Recognition of an Allisonella lipoprotein by a helical minibinder

A tyrosine set in a loop between a proline and a glycine is the landmark of this site, which also offers methionines and many acidic side chains. The target is a host cell surface-exposed lipoprotein from Allisonella, and its partner is an 86-residue minibinder. Every structure and binding outcome here is computed, and none is measured.

Target sequence: MKKIYLALGLTAILLLNAGCGGSEGTGGIGGDARPETMQEQALHDDSVSVEYINALINGIEYAENMHMSKHDVYEQLCSPYGENFSEDAAAWAVAHMSDIDWKANALATAKTYRNDMHMSRNEVYEQLTSDSGENFTKEEADYAVAHMDDPDNAENSEGTN

Starting binder sequence: MSEELRKIVEDARELLKEQVKKRVRKGGTLKIVAIGAIMFVKLFLRLKLQDLGYSEEEIKRVVAEVIQENIPVLEEALREALEELS

Co-folded model of the target and the binder:
Amino acid sequence: MKKIYLALGLTAILLLNAGCGGSEGTGGIGGDARPETMQEQALHDDSVSVEYINALINGIEYAENMHMSKHDVYEQLCSPYGENFSEDAAAWAVAHMSDIDWKANALATAKTYRNDMHMSRNEVYEQLTSDSGENFTKEEADYAVAHMDDPDNAENSEGTN
Amino acid sequence: MSEELRKIVEDARELLKEQVKKRVRKGGTLKIVAIGAIMFVKLFLRLKLQDLGYSEEEIKRVVAEVIQENIPVLEEALREALEELS
Repeated sequence: MKKIYLALGLTAILLLNAGCGGSEGTGGIGGDARPETMQEQALHDDSVSVEYINALINGIEYAENMHMSKHDVYEQLCSPYGENFSEDAAAWAVAHMSDIDWKANALATAKTYRNDMHMSRNEVYEQLTSDSGENFTKEEADYAVAHMDDPDNAENSEGTN
Repeated sequence: MSEELRKIVEDARELLKEQVKKRVRKGGTLKIVAIGAIMFVKLFLRLKLQDLGYSEEEIKRVVAEVIQENIPVLEEALREALEELS
């Protein structure tokens, strides 16, 4: 399990840097001049230990691919049943995930519960906000249930538009 | 079946048990716990199968099959976790 995440982590670094660089190489000339985000800076900060960088890479993977809440990403990173990073590394990682749209993750999760599990609005909200559920904030869950039935949001299904 | 796929399925089964245990300890209804544990494992499987290069159609089919096959594991994990708290 940990070996697989490390391999995914290296791929994610390359894709994240290439994505930013790709914008610079074509129509995004201004992209070269703009400041990097906190997340981008952290990913290539040579003064940060490999443990912390790997936690950040794994945290981004979880948030982007599993649409997890911020709290659940933290727990998955440092849980002995999850990735078993140190609590310090997990806390540092989550604090540097500035490019994740947590509200969009709540929306993506709500749509899955609504459409695939046929849940009522109230059940989706309870599942999103519960500590034993998905552990989203009330603000994130409010946004999610307000928008989960909106038509034609296919381009927003990836969470970071 | 490849060794990598078999390992992923075994990891998913262990994660299902651990997710149930963790979520039961936090309270909530059995429905909230089960839904959360199933969702977590479903998305974990999707991530791992994407890493192996499976197409989206193959991923949907494999994920559904693995989840269906492990419903008894979910039920047993729920029962065991509730007995520990009661």

At the outset, binder helix 1 rests E18 against that tyrosine, target Y81, and pairs K22, R23 and K26 with target carboxylates. Helix 2 supplies K31 and a hydrophobic face made of I32, I35, M39, F40, L43 and L47. Each round edits the current lead, the best design so far.

1. The modeled complex suggests that L30->P with R46->Y, versus the starting design, tightens binding. Neither of the original helix 2 residues has a steady partner. P30 still has none, but Y46 lies against target A18, C20 and M66. The pose shifts, and binder R23 gains a salt bridge to target D72, K26 a hydrogen bond to target H71, and I35 a contact with target I13. The ring plausibly suits its nonpolar neighbors better than arginine does, though the proline may also matter by shaping the start of the helix. Both edits are carried forward.

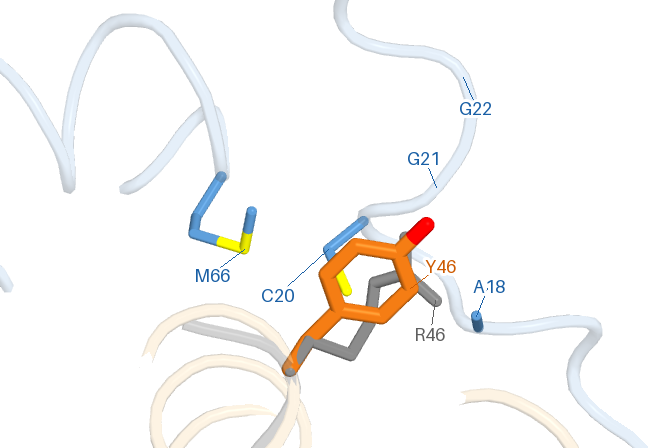
R46->Y near target A18, C20 and M66, with the old binder laid onto the new pose, the old side chain gray, the new one orange and target residues blue. Throughout, dashed lines are the polar contacts of just the one model drawn; some don't hold up in repeat predictions, and the text doesn't count them.

2. Relative to the current lead, Y46->W makes a far poorer predicted binder. Tryptophan meets the same target residues, A18, C20 and M66. Helix 1, however, loses the links from E18 to target S79, R23 to target D72 and K26 to target H71, while K26 pairs with target E75. The larger ring may disturb the seating of the whole binder. Y46 stays.

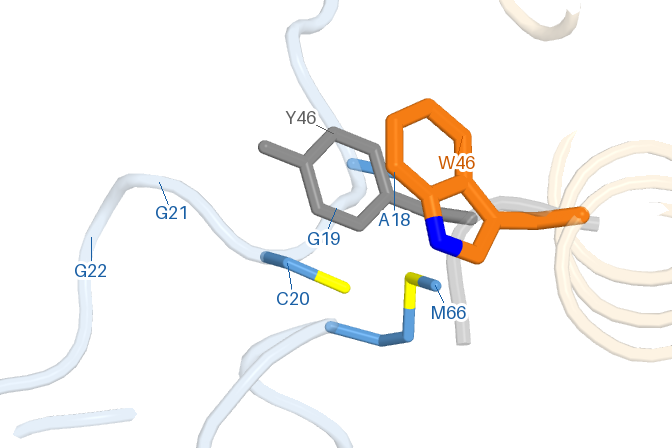
Y46->W beside target A18 through G22 and M66.

3. If the binder is given D11->T, it is expected to bind much more weakly. On helix 1, aspartate and threonine alike only graze target Y81, so the local contacts do not explain the result. The pose shifts, with the same exchange of helix 1 polar contacts as in round 2. D11 is retained.

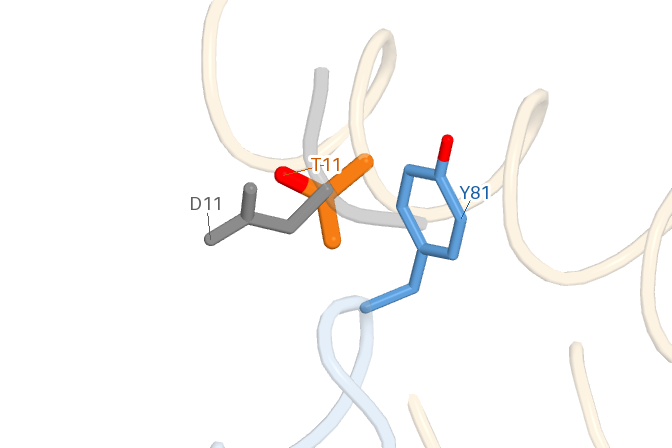
D11->T and target Y81.

4. The model suggests that I35->K leaves binding about where the current lead has it. On helix 2, I35 nestles among target I13, Y113, M117, M119 and Q127. Lysine keeps only the methionines, perhaps through its aliphatic stem. The binder adopts a different pose, so the tie does not show that the original pocket accepts a charge. The edit is not kept.

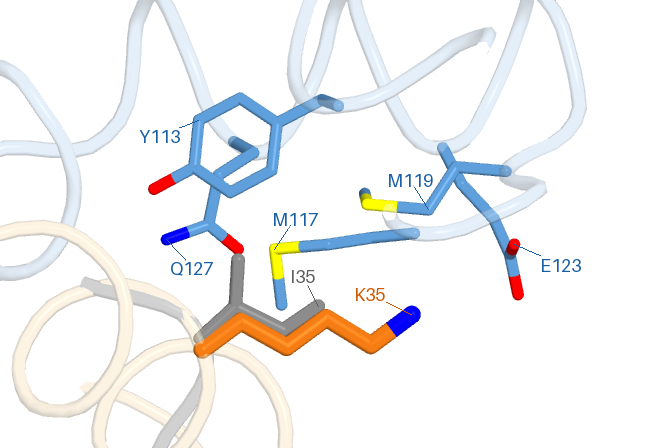
I35->K near target Y113, M117, M119, E123 and Q127, with the old binder laid onto the new pose.

5. Compared with the current lead, F40->Q yields a much weaker binder in the prediction. F40, midway along helix 2, touches target M68, D72, E75 and Q76 and has a backbone hydrogen bond with Q76. Glutamine offers only a hydrogen bond to Q76, which probably cannot replace a broad ring surface. An unfavorable approach of binder D51 to target E61 disappears without rescuing the variant. F40 remains.

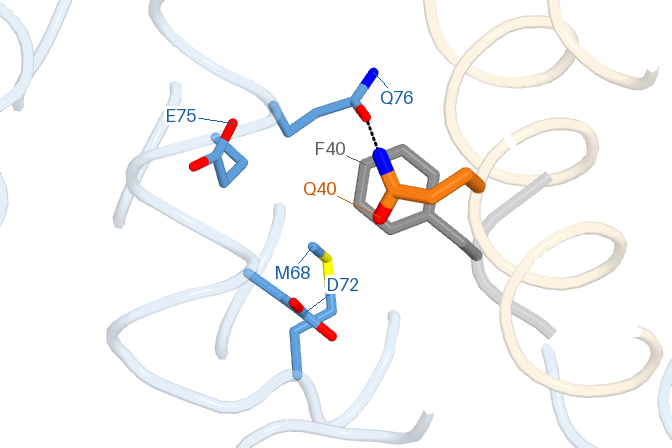
F40->Q among target M68, D72, E75 and Q76.

6. With K31->V, the binder is predicted to hold the target far less well. K31, early in helix 2, leans on target L8 and forms a salt bridge with target E123, whereas the short, neutral valine finds no lasting partner. The pose shifts, and binder K22, R23 and K26 lose their links to target E75, D72 and H71, although K26 picks up target E75 and M39 target T112. The lysine may help keep the binder in register, and it stays.

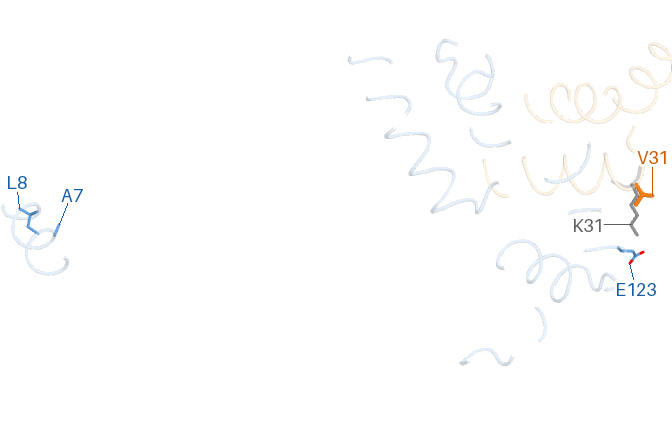
K31->V near target A7, L8 and E123.

7. The computed complex indicates that I35->W loosens binding relative to the current lead. Tryptophan keeps target M117 and M119 and makes a backbone hydrogen bond with target Y113, but gives up isoleucine's packing against I13, Y113 and Q127. The pose is different, possibly because the indole fits poorly in the original space. I35 is retained.

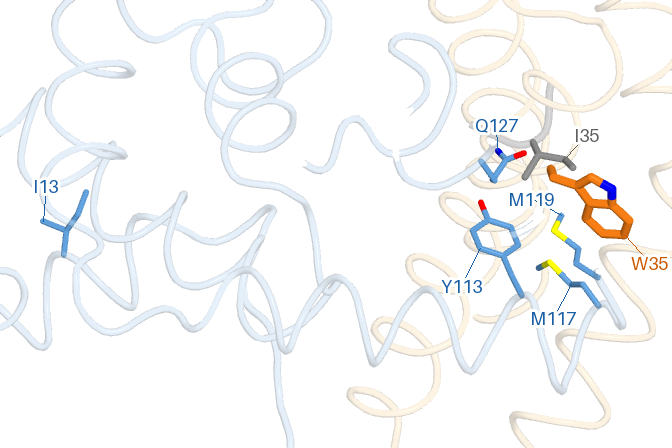
I35->W among target I13, Y113, M117, M119 and Q127.

8. Against the current lead, Q50->M makes a better predicted binder. Late in helix 2, glutamine only brushes target M66, while methionine settles against target N65. Binder Y46 loses its contact with target A18. A flexible nonpolar chain may cover this edge of the site at a lower cost in lost hydration than an amide. M50 joins the current lead.

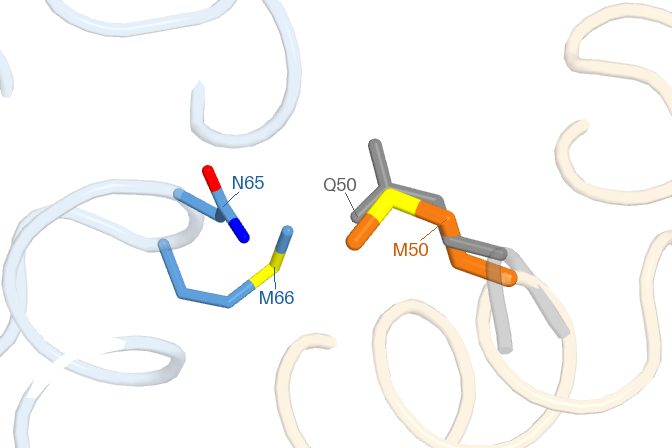
Q50->M beside target N65 and M66.

9. Given F44->I and A64->V together, the binder is expected to bind far worse. On helix 2, F44 lies against target G82, while isoleucine touches target Y62, M68 and Q76 instead. On helix 3, position 64 trades a glancing contact with target L14 for one with L16. Binder I35 loses target M119, and F40 its backbone hydrogen bond with target Q76. A flat ring may suit the exposed backbone of a glycine, but the effects of the edits cannot be separated. Neither is kept.

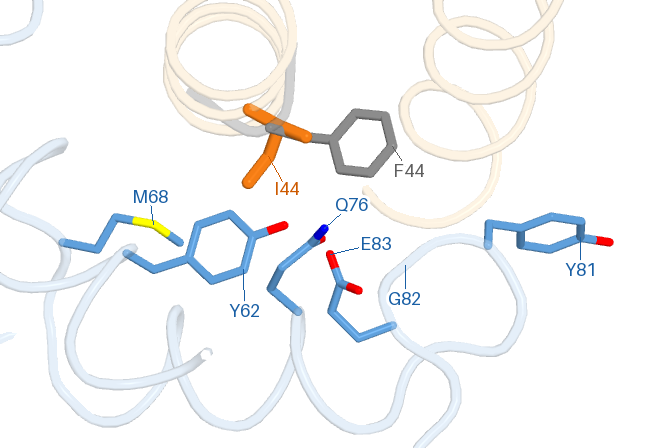
F44->I near target Y62, M68, Q76 and G82.

10. The modeled complex suggests that L15->S greatly weakens binding versus the current lead. L15 on helix 1 sits against target Y81, and serine makes no steady contact. As the pose shifts, binder R23 trades target D72 for E134, I32 loses target S130 and F40 loses target D72, while K26 and M39 gain partners. Leucine probably gives the tyrosine ring a nonpolar support that serine cannot. L15 stays.

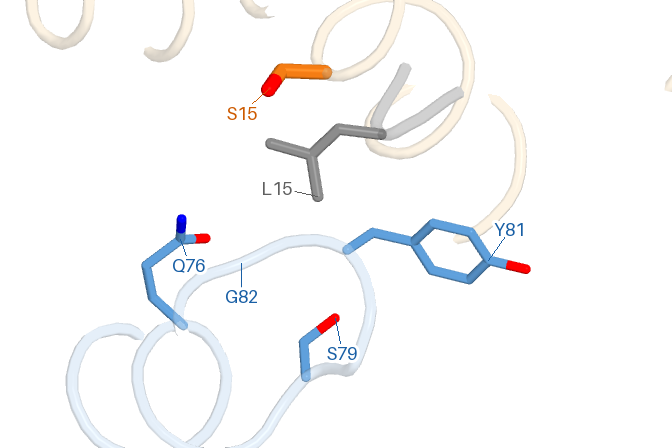
L15->S near target Q76, S79, Y81 and G82.

11. Relative to the current lead, F40->M gives a far poorer binder in the model. Methionine still reaches target M68 and D72 but loses E75 and Q76, including the backbone hydrogen bond, and binder I35 parts from target M119. Taken with round 5, this suggests that the position needs the breadth of the ring as well as its hydrophobicity. F40 is kept.

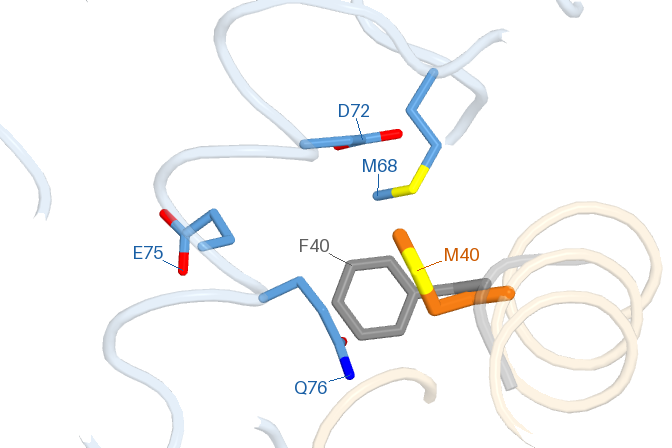
F40->M among target M68, D72, E75 and Q76.

12. If the binder receives E14->Y and I35->V, its predicted binding falls steeply. On helix 1, tyrosine touches target Y81 as glutamate does. On helix 2, valine keeps target Y113, M117 and Q127 but not M119. The pose shifts much as in round 10, with binder R23 and F40 leaving target D72, and E18 also loses its hydrogen bond to target S79. Either edit could be responsible, and both are dropped.

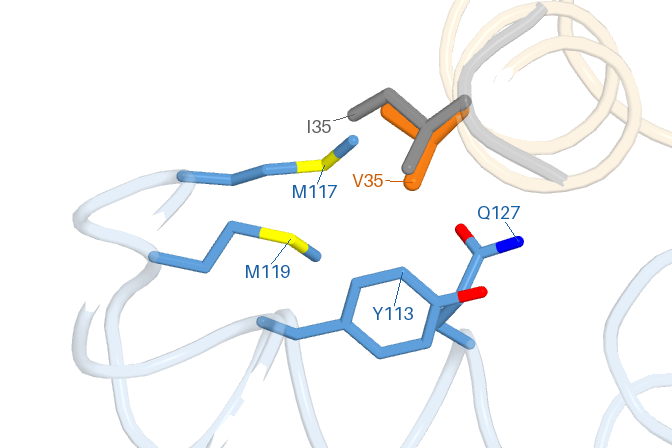
I35->V near target Y113, M117, M119 and Q127, with the old binder laid onto the new pose.

13. The computation suggests that R23->M with K31->I loosens binding severely compared with the current lead. R23 on helix 1 pairs with target D72 and hydrogen bonds to the backbone of target S132 and G133, while K31 on helix 2 meets target L8 and E123. The variant cannot be placed reliably, so its contacts are unknown. Nonpolar side chains cannot form those salt bridges, a plausible cause, though the share due to R23 is not isolated. Both basic residues remain.

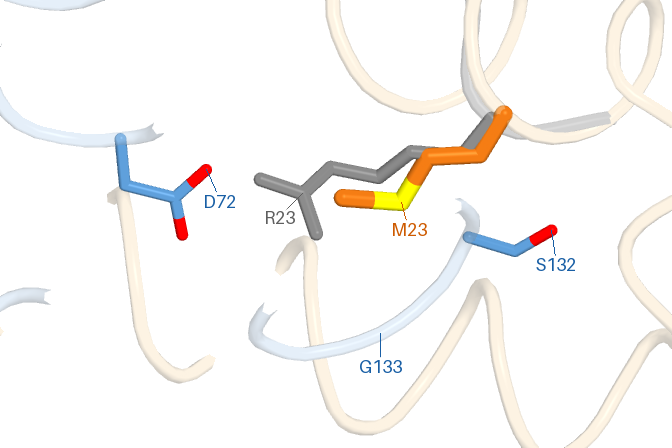
R23->M near target D72, S132 and G133, with the variant laid onto the earlier design's pose.

14. Set against the current lead, L47->K makes a stronger predicted binder. On helix 2, leucine touches target E61 and Y62. In a shifted pose, lysine keeps both, reaches target M66, hydrogen bonds to target N58 and forms salt bridges with target E61 and E83. Its stem seems to do the leucine's job while its charged tip satisfies the acidic surroundings. K47 is carried forward.

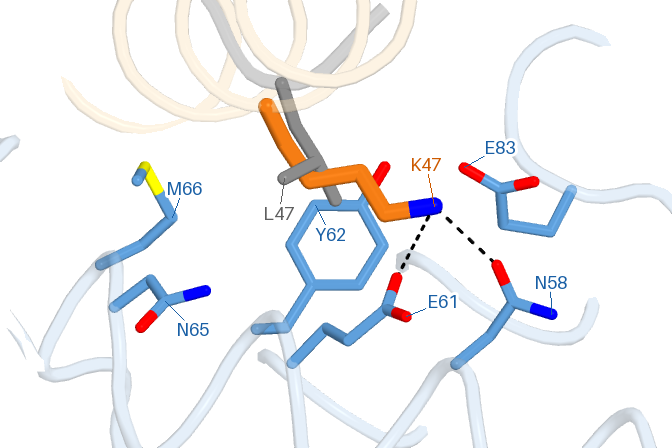
L47->K among target N58, E61, Y62, M66 and E83.

15. Given L43->F, the binder is expected to bind about as well as the current lead. L43 on helix 2 rests on target M66 and M68, and phenylalanine keeps both while adding target C20. The flexible methionines may accommodate either shape, and the extra contact brings no clear gain. L43 stays.

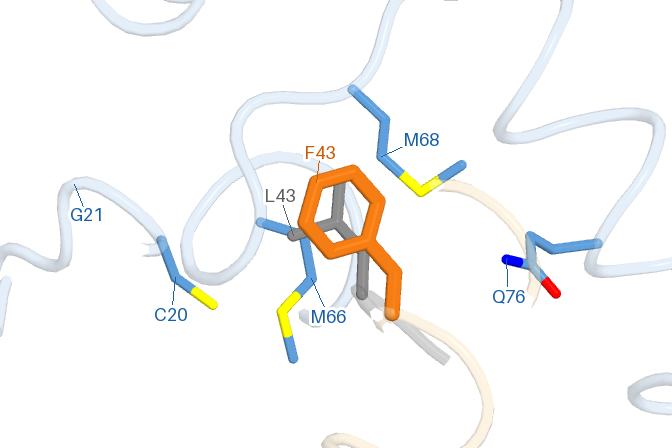
L43->F near target C20, M66 and M68.

The best design overall is the one from round 14, carrying L30->P, R46->Y, Q50->M and L47->K. It is predicted to bind far better than the starting design, and its interface is modeled with confidence.

Final binder sequence: MSEELRKIVEDARELLKEQVKKRVRKGGTPKIVAIGAIMFVKLFLYKKLMDLGYSEEEIKRVVAEVIQENIPVLEEALREALEELS

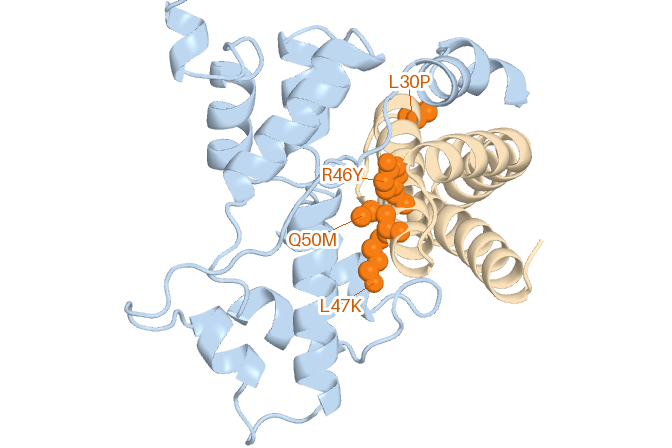
The final complex, with the target pale blue, the binder pale orange and the side chains that differ from the start shown as orange spheres.

For this target, the predictions favor a nonpolar binder face flanked by positive charge. Its center calls for phenylalanine at 40, against target M68 and Q76, with leucine or phenylalanine at 43. Isoleucine at 35 is unbeaten beside target Y113 and M117, and leucine at 15 supports target Y81. Aromatic residues at 44 and 46 appear useful, though the case for F44 and the gain with Y46 and P30 rest on paired edits. Methionine at 50 helps when introduced, but has no steady contact in the final pose.

Around that face, the models favor long basic side chains on the binder: K31 for target E123, K47 for target E61 and E83, and probably R23 for target D72 and the nearby loop backbone. They disfavor removing the ring at 40, replacing K31 with a nonpolar residue, putting serine at 15, and placing tryptophan at 35 or 46. They also disfavor threonine at 11, a reminder that a residue with little direct contact can still matter to how the binder sits.